How can a binder cover a patch in which greasy leucines and a tryptophan lie among charged side chains and exposed backbone? Burying nonpolar surface is favorable, but any polar group buried with it needs a partner to replace the water it loses. That is the problem posed by this site on an LtfC/p132/Gp6 beta-sandwich domain-containing protein.

Target sequence: MTSPLIGGYDPDLRITLSVRQDFILLLRLKADDDGTAPNIHDIFPAGTTIDLRFYPDMAAVRAGTEIDGTAIQPTITDDGVFIRIESPIADKIPAKAEARLTVTYPSSYPNGDNLPWAKCRVARDD

Starting nanobody: QVQLQESGGGLVQAGGSLRLSCAASGRTLSDYSVGWFRQAPGKEREFVATIESDDGSTYYTDSVKGRFTISRDNAKNTVYLQMNSLKPDDTAVYYCAAFRIIRSSPTVRDIDFYWGQGTQVTVSS

Co-folded model of the target and the binder:
């Protein structure tokens, strides 16, 4: 069985970067068959943050060693999650970098609950 | 479409155990990440646990680590939450959630997210 959902490689997340171009990706809440979309604040309660982190390879992922200056905090909106990577940051991220979209829920413990939500390997078309 | 139905909630004394079930219909859960959230009266819904669809890795909110175990039975299209050493602070409605990301366009992805209807857990002191 292969499913590219939470924690697995998700080919549908796909981040493709180009030199001197901003990258924009909207993760949009989809309405179900009856036209009702879930409430984003039930999914991401107050105090929740989302981070997009980039690592040069899997060894760096395991060590927690991000590519310097490339961390992004996407915006939680009523309609979903909005990701913007401005071109000076995007230009630092090489092809085949490991991308991790992680959610940190508030917790009674000091570190919060840092959970992988999606992952992919960065592509470049330049 | 996915329909999720939770069961197994109830009243239990502190220190006790319950096992919640989340049975799915419409589609197999194997394509979805599945999680448990809970909501106490007057509070926002909070994350409890998830299980990844691809390798079965599990993640828990800190307050339940070591006490709760999430598991998946693909043959029954069901995800479970085993809750041990229950505390009054665990009192809440527990919701199952299933979600995945679907590509829509080069700049848009859809979050395909479903909630169950919830099951009440009440832990008395």
């Amino acid at each position: 069985m292969t499913s590219p959902l939470i924690g697995g490689y998700d080919p549908d997340l796909r981040i493709t970067l180009s030199v001197r171009q901003d990258f924009i990706l909207l993760l949009r809440l989809k309405a179900d068959d009856d036209g009702t979309a879930p409430n984003i604040h039930d999914i991401f309660p107050a105090g929740t943050t989302i981070d997009l982190r980039f690592y040069p390879d899997m060894a760096a992922v395991r060590a927690g060693t991000e590519i310097d200056g490339t961390a992004i905090q996407p915006t939680i909106t009523d309609d979903g999650v909005f990701i913007r990577i401005e071109s000076p940051i995007a230009d630092k991220i090489p092809a085949k970098a490991e991308a991790r979209l992680t959610v940190t829920y508030p917790s009674s413990y000091p570190n919060g609950d840092n959970l992988p939500w999606a992952k992919c390997r960065v592509a470049r078309d330049d | 479409q996915v329909q999720l139905q939770e069961s197994g909630g109830g009243l239990v004394q502190a220190g006790g155990s319950l096992r919640l079930s989340c049975a799915a219909s419409g589609r197999t859960l194997s394509d979805y990440s599945v999680g448990w959230f809970r909501q106490a009266p007057g509070k926002e819904r909070e994350f409890v646990a998830t299980i990844e669809s691809d390798d079965g890795s599990t993640y828990y909110t800190d307050s339940v680590k070591g006490r709760f175990t999430i598991s998946r039975d693909n043959a029954k299209n069901t995800v479970y939450l085993q809750m041990n050493s229950l505390k009054p602070d665990d009192t809440a409605v527990y919701y199952c959630a299933a979600f995945r990301i679907i590509r829509s366009s080069p700049t848009v992805r859809d979050i395909d997210f479903y909630w169950g209807q919830g099951t009440q857990v009440t832990v008395s002191s």

Residues are numbered sequentially along each chain, not by an antibody scheme. The structures and binding effects described here, however plausible, are computed rather than measured. Each round mutates the baseline, the best design so far.

## Round 1

What happens when the nanobody's CDR3 loop takes Phe99Leu and Ile111Trp?

The modelled interface deteriorates. Ile111 lies against target Leu27, Arg28, Leu29 and Trp117, with backbone hydrogen bonds to Arg28 and Lys30. Tryptophan keeps these and reaches further, to target Ile40, Ile43 and Phe44, but the pose shifts. Leu99 only grazes target Ile6 and Trp117, where phenylalanine packs. Crowding at one position or looseness at the other could be responsible.

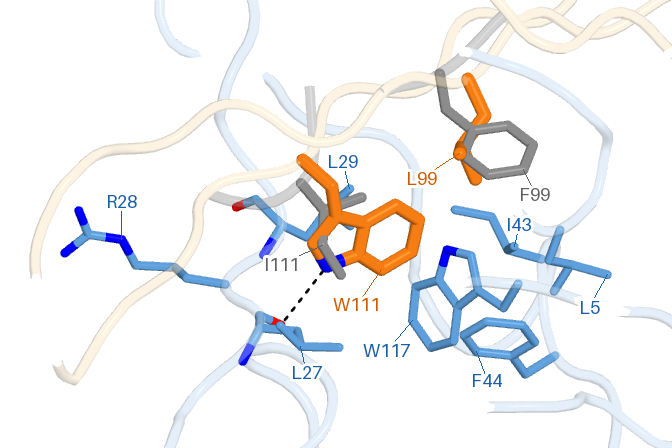
Ile111Trp and Phe99Leu near target Leu27, Leu29, Phe44 and Trp117, with old side chains gray, new ones orange and target residues blue. Each close-up shows one of several predicted models, with close polar atoms joined by dashes; only those that persist from model to model count as bonds in the text.

## Round 2

How do Ile101Thr and Ile111Pro, both in CDR3, fare?

The predicted effect is strongly negative, and no reliable binding pose emerges. Ile101 has little contact to lose. Proline, however, lacks the amide hydrogen that Ile111 offers to the target's backbone, so broken strand pairing is the likelier explanation.

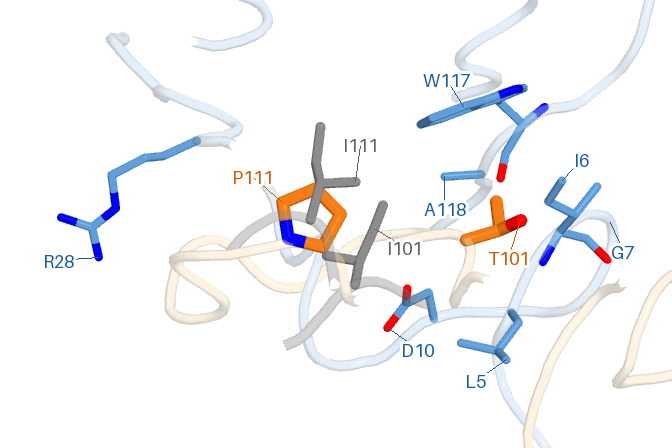
Ile111Pro and Ile101Thr overlaid on the baseline pose, near target Asp10, Arg28 and Trp117.

## Round 3

What follows from Glu52Met in CDR2 and Val108Ile in CDR3?

This variant is predicted to bind more tightly and becomes the baseline. Glu52 rests on target Gly7, whereas methionine brushes Leu115, Pro116 and Trp117. Ile108 packs against target Arg28, as valine does. Removing a charge near nonpolar surface may help, but the contacts offer no clear explanation.

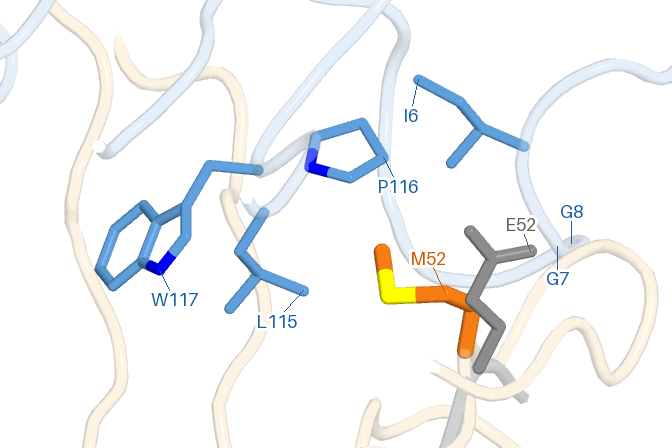
Glu52Met with target Gly7, Leu115, Pro116 and Trp117.

## Round 4

What do the CDR3 mutations Ile108Leu and Ile111Arg do?

Predicted binding is far weaker, with no dependable pose. Leucine is a mild change beside target Arg28. Arginine at 111 would bring a charge among target Leu27, Leu29 and Trp117, probably the greater cost.

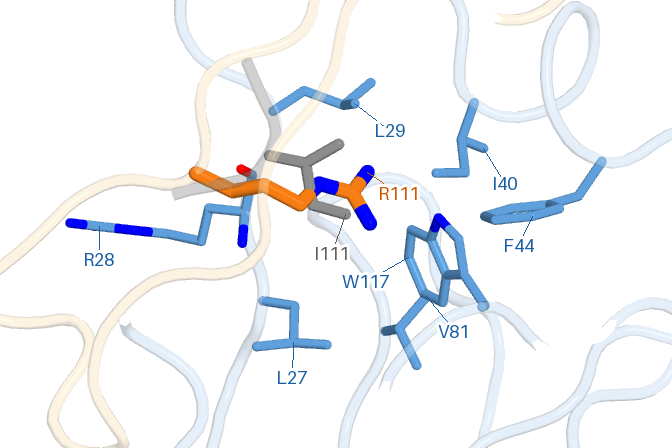
Ile111Arg among target Leu27, Leu29, Phe44 and Trp117.

## Round 5

How does CDR3 respond to Ile101His with Ser104Thr?

The modelled interface deteriorates sharply. Ser104 hydrogen-bonds to target Arg28, which threonine hardly reaches, and His101 makes only glancing contacts, as isoleucine does. The nanobody shifts, and its Asp54 loses a salt bridge to target Lys119. These changes may contribute, though they do not readily explain so large a drop.

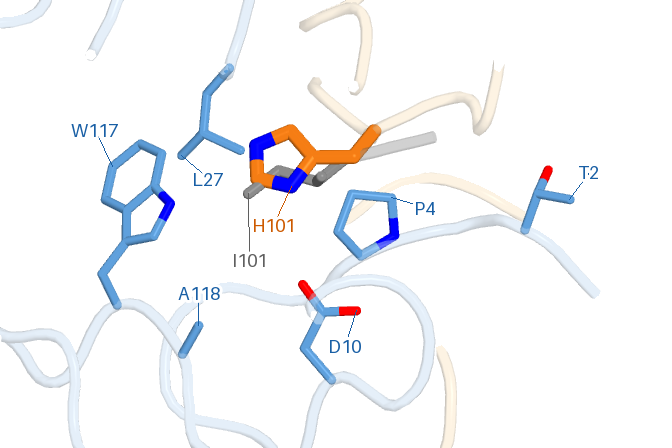
Ile101His near target Pro4, Asp10, Leu27 and Trp117.

## Round 6

What is the combined effect of Phe99Tyr, Ile108Val and Asp110Asn in CDR3?

The predicted effect is negative. Tyr99 still packs on target Trp117, and Val108 on Arg28. Asn110 touches target Lys30 but replaces the salt bridge to Arg28 with a neutral hydrogen bond. Losing that charge pairing is a plausible cause, as is undoing the earlier mutation at 108.

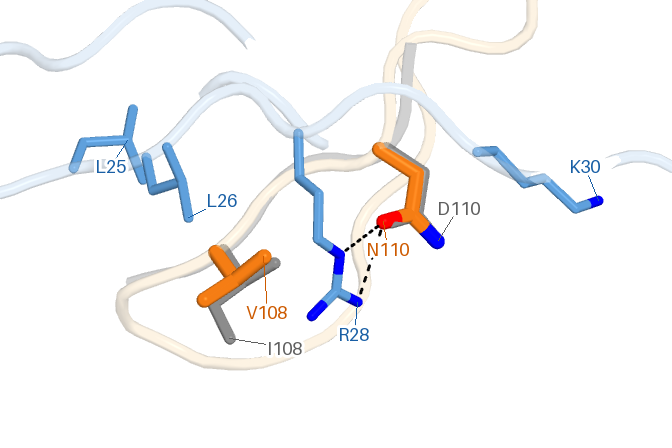
Ile108Val and Asp110Asn beside target Leu26, Arg28 and Lys30.

## Round 7

Where do Asp54Gly and Tyr59Leu in CDR2 lead?

The design is predicted to bind more weakly, in a shifted pose. Glycine cannot keep Asp54's salt bridge to target Lys119. Tyr59 covers target Leu115 and Pro116, while leucine leaves Leu115 and touches Asn114. A broad ring may suit this surface better, though the two losses cannot be separated.

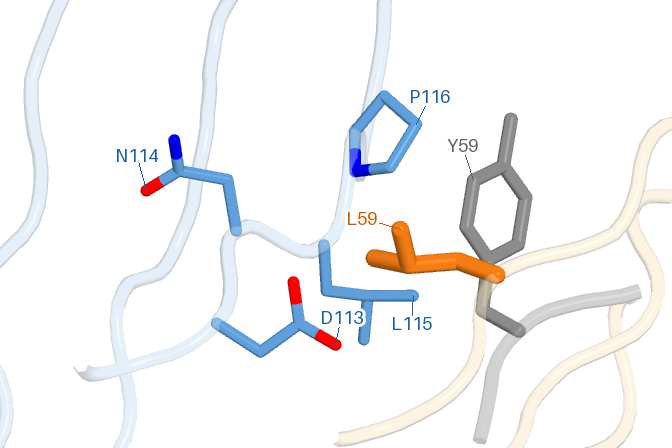
Tyr59Leu beside target Asn114, Leu115 and Pro116.

## Round 8

What comes of Arg109Glu, Ile111Asp and Asp112Gln together in CDR3?

The predicted effect is severely negative, leaving no credible pose. In the baseline, Arg109 lies on target Leu25 and Leu27 and hydrogen-bonds to the backbone of Leu13 and Arg14, while Asp112 pairs with target Lys30. All of this is put at risk, and a carboxylate in Ile111's nonpolar niche is probably especially costly.

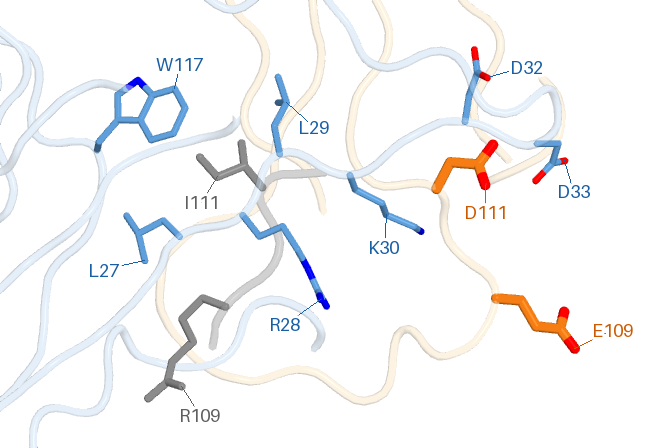
Ile111Asp and Arg109Glu superimposed on the baseline pose, near target Leu27, Arg28, Leu29 and Trp117.

## Round 9

How does the CDR3 trio Phe99Trp, Arg109Tyr and Asp112Glu perform?

The modelled interface improves, and all three mutations enter the baseline. Tyr109 retains the backbone pairing with target Leu26 and Arg28, hydrogen-bonds to the backbone of Arg14, and packs on Leu13 as well as Leu25 and Leu27. Trp99 stays on target Trp117, and Glu112 keeps the salt bridge to Lys30. Larger rings plausibly cover the nonpolar surface better, but no single mutation can take the credit.

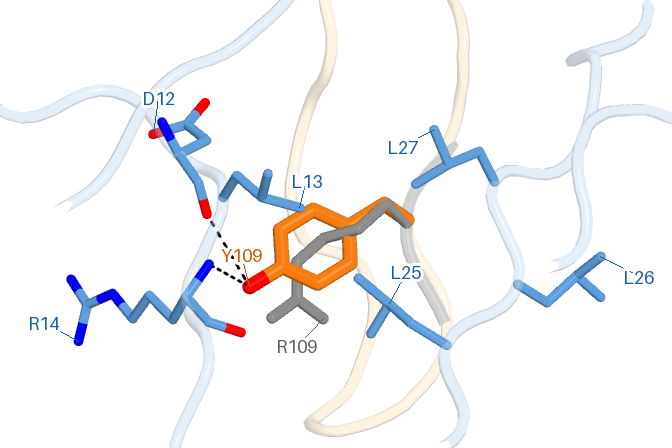
Arg109Tyr with target Leu13, Arg14, Leu25 and Leu27.

## Round 10

What changes with Trp99Ile and Tyr109Glu in CDR3?

Much weaker binding is predicted. Glu109 keeps the same target partners as tyrosine, and Ile99 touches target Leu5 and Ile6 as well as Trp117. However, the pose moves, and the nanobody's Thr50 and Met52 lose their packing on target Leu115 and Pro116. Giving up both rings may loosen the fit, but the contacts say little about the size of the loss.

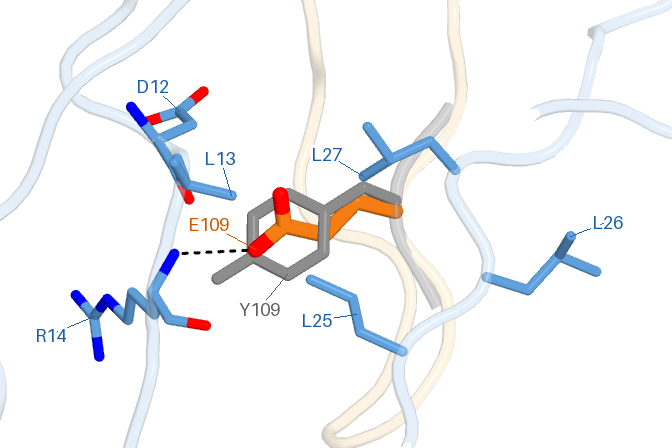
Tyr109Glu near target Asp12, Leu13, Arg14, Leu25 and Leu27.

## Round 11

What about Asp54Trp in CDR2 with Thr107Pro and Tyr109Asp in CDR3?

The predicted effect is neutral, so the baseline stands. Trp54 trades the salt bridge for packing along target Pro116 to Lys119. Pro107 preserves the backbone hydrogen bond to target Leu26. Asp109 keeps its backbone pairing but, of the leucines that tyrosine covers, packs only on target Leu25. Gains at 54 may offset losses at 109, where an acid is evidently not ruled out.

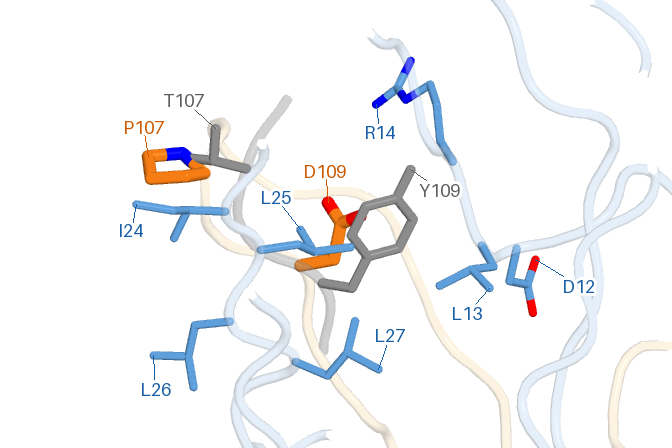
Tyr109Asp and Thr107Pro near target Leu13, Leu25, Leu26 and Leu27.

## Round 12

What results from Ser33Asn in CDR1 and Arg103Pro in CDR3?

Tighter binding is predicted, and this becomes the baseline. Position 33 has no consistent target contact before or after. Arg103 sits against the like-charged target Arg14, and proline removes that encounter, probably relieving repulsion and perhaps stiffening the loop. Elsewhere, the nanobody's Tyr60 gains backbone hydrogen bonding with target Asp113.

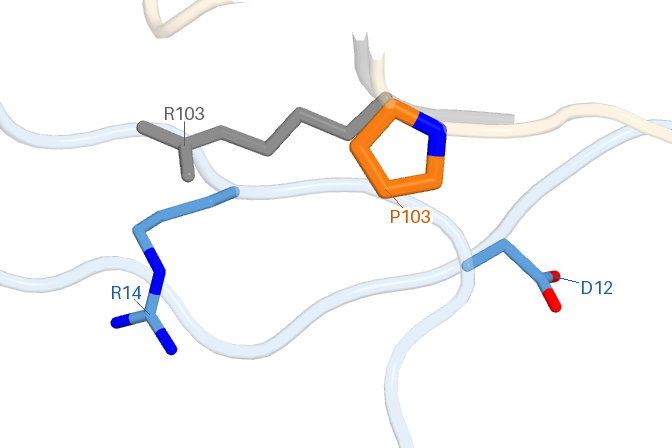
Arg103Pro near target Asp12 and Arg14.

## Round 13

Do Gly56Asp in CDR2 and Trp99Tyr in CDR3 make a difference?

The modelled interface is about as good as before, and neither is kept. Position 56 makes no lasting target contact either way. Tyr99 loses tryptophan's contact with target Leu115 but remains on Trp117, suggesting that either ring can serve.

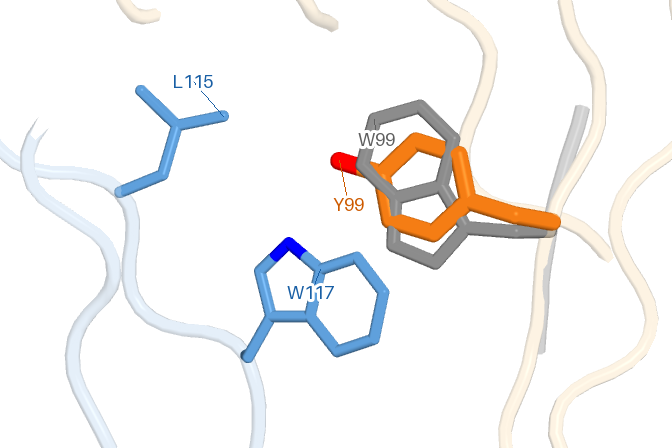
Trp99Tyr beside target Leu115 and Trp117.

## Round 14

How do Tyr59Arg in CDR2 and Ile108Glu and Ile111Tyr in CDR3 turn out?

The modelled interface deteriorates greatly. Arg59 stays on target Leu115 and Pro116 but leaves Asp113, as does the neighboring Tyr60 backbone. Glu108 packs on target Leu26 instead of pairing with Arg28. Tyr111 reaches target Phe44 and hydrogen-bonds to Trp117, yet stops packing on Arg28. As in round 1, a large ring may fit poorly at 111, though the other mutations could share the blame.

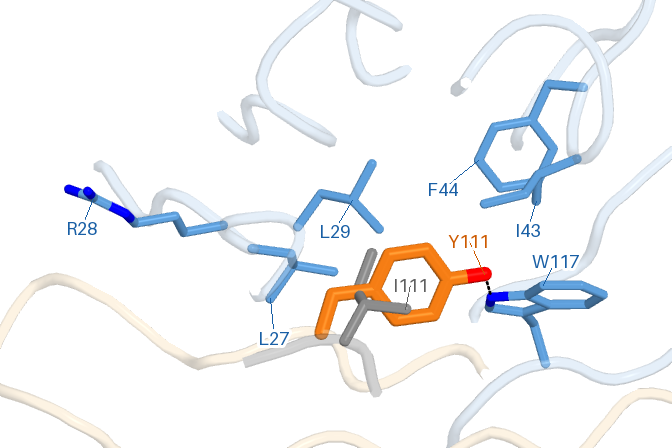
Ile111Tyr among target Leu27, Leu29, Phe44 and Trp117.

## Round 15

What is the effect of Asp54Thr in CDR2 with Ser104Gly and Tyr109Leu in CDR3?

The variant is predicted to bind more weakly. Thr54 touches target Lys119 without a salt bridge, and Gly104 drops the hydrogen bond to target Arg28. Leu109 still packs on target Leu13, Leu25 and Leu27 but cannot hydrogen-bond to the Arg14 backbone. These polar losses may add up, with little new packing to compensate.

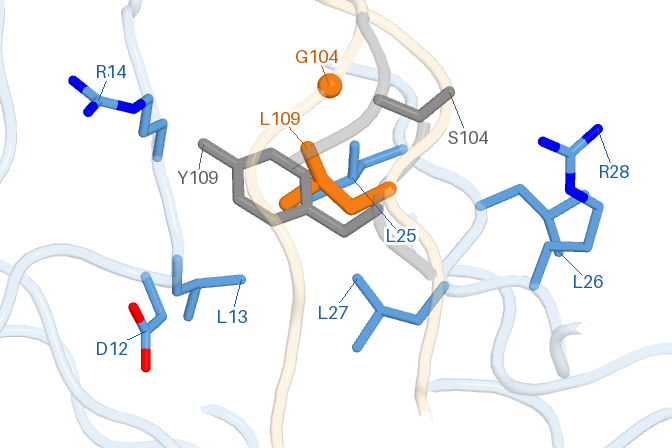
Tyr109Leu and Ser104Gly near target Arg14, Leu25, Leu27 and Arg28.

## Round 16

What do Asp54Glu in CDR2 and Pro106Lys in CDR3 bring?

Predicted binding is essentially unchanged, and the baseline stays. Glu54 preserves the salt bridge to target Lys119, though it also nears the like-charged Asp12. Lys106, like proline, merely skims target Leu25, so little is gained or lost there.

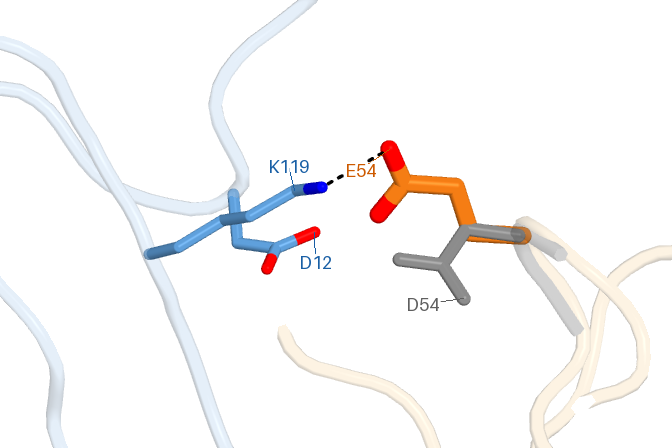
Asp54Glu with target Asp12 and Lys119.

## What this target wants

The best design is that of round 12, carrying Ser33Asn, Glu52Met, Phe99Trp, Arg103Pro, Val108Ile, Arg109Tyr and Asp112Glu. It is predicted to bind far more tightly than the starting nanobody, with a confidently modelled interface.

Final nanobody: QVQLQESGGGLVQAGGSLRLSCAASGRTLSDYNVGWFRQAPGKEREFVATIMSDDGSTYYTDSVKGRFTISRDNAKNTVYLQMNSLKPDDTAVYYCAAWRIIPSSPTIYDIEFYWGQGTQVTVSS

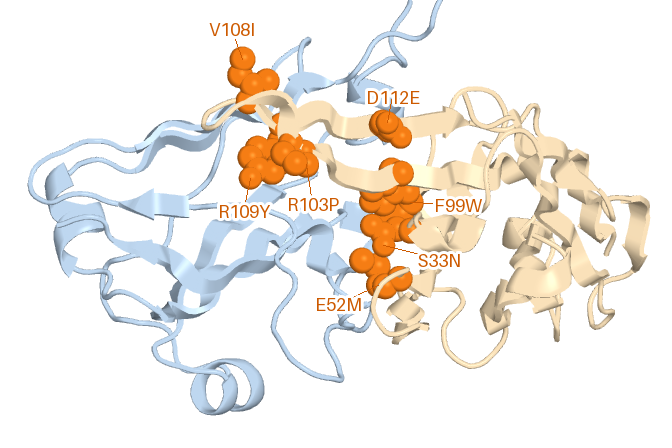
The whole final complex, with the target pale blue, the binder pale orange and side chains that differ from the start as orange spheres.

The predictions favor a CDR3 whose backbone at 107, 109 and 111 pairs with the target from Leu26 to Lys30. Binder position 111 appears to need a medium-sized nonpolar side chain: every variant that replaces its isoleucine fares worse, although each carries other mutations too. An aromatic ring at 99 suits target Trp117. Tyrosine at 109 combines leucine packing with a hydrogen bond, but this position seems more forgiving.

Around that core, the models favor binder Ile108, Ser104 and Asp110 against target Arg28, and Tyr59 over target Leu115 and Pro116. Position 54 can meet target Lys119 with an acid or perhaps a large ring. The nanobody's framework adds packing through Phe37 and Phe47 on target Tyr105, and Trp115 on target Ile43, though no round mutates these.

The predictions argue against charge, proline or bulky rings at binder position 111, aliphatic replacements at 99, a positive charge at 103 beside target Arg14, and giving up polar contacts with nothing in return.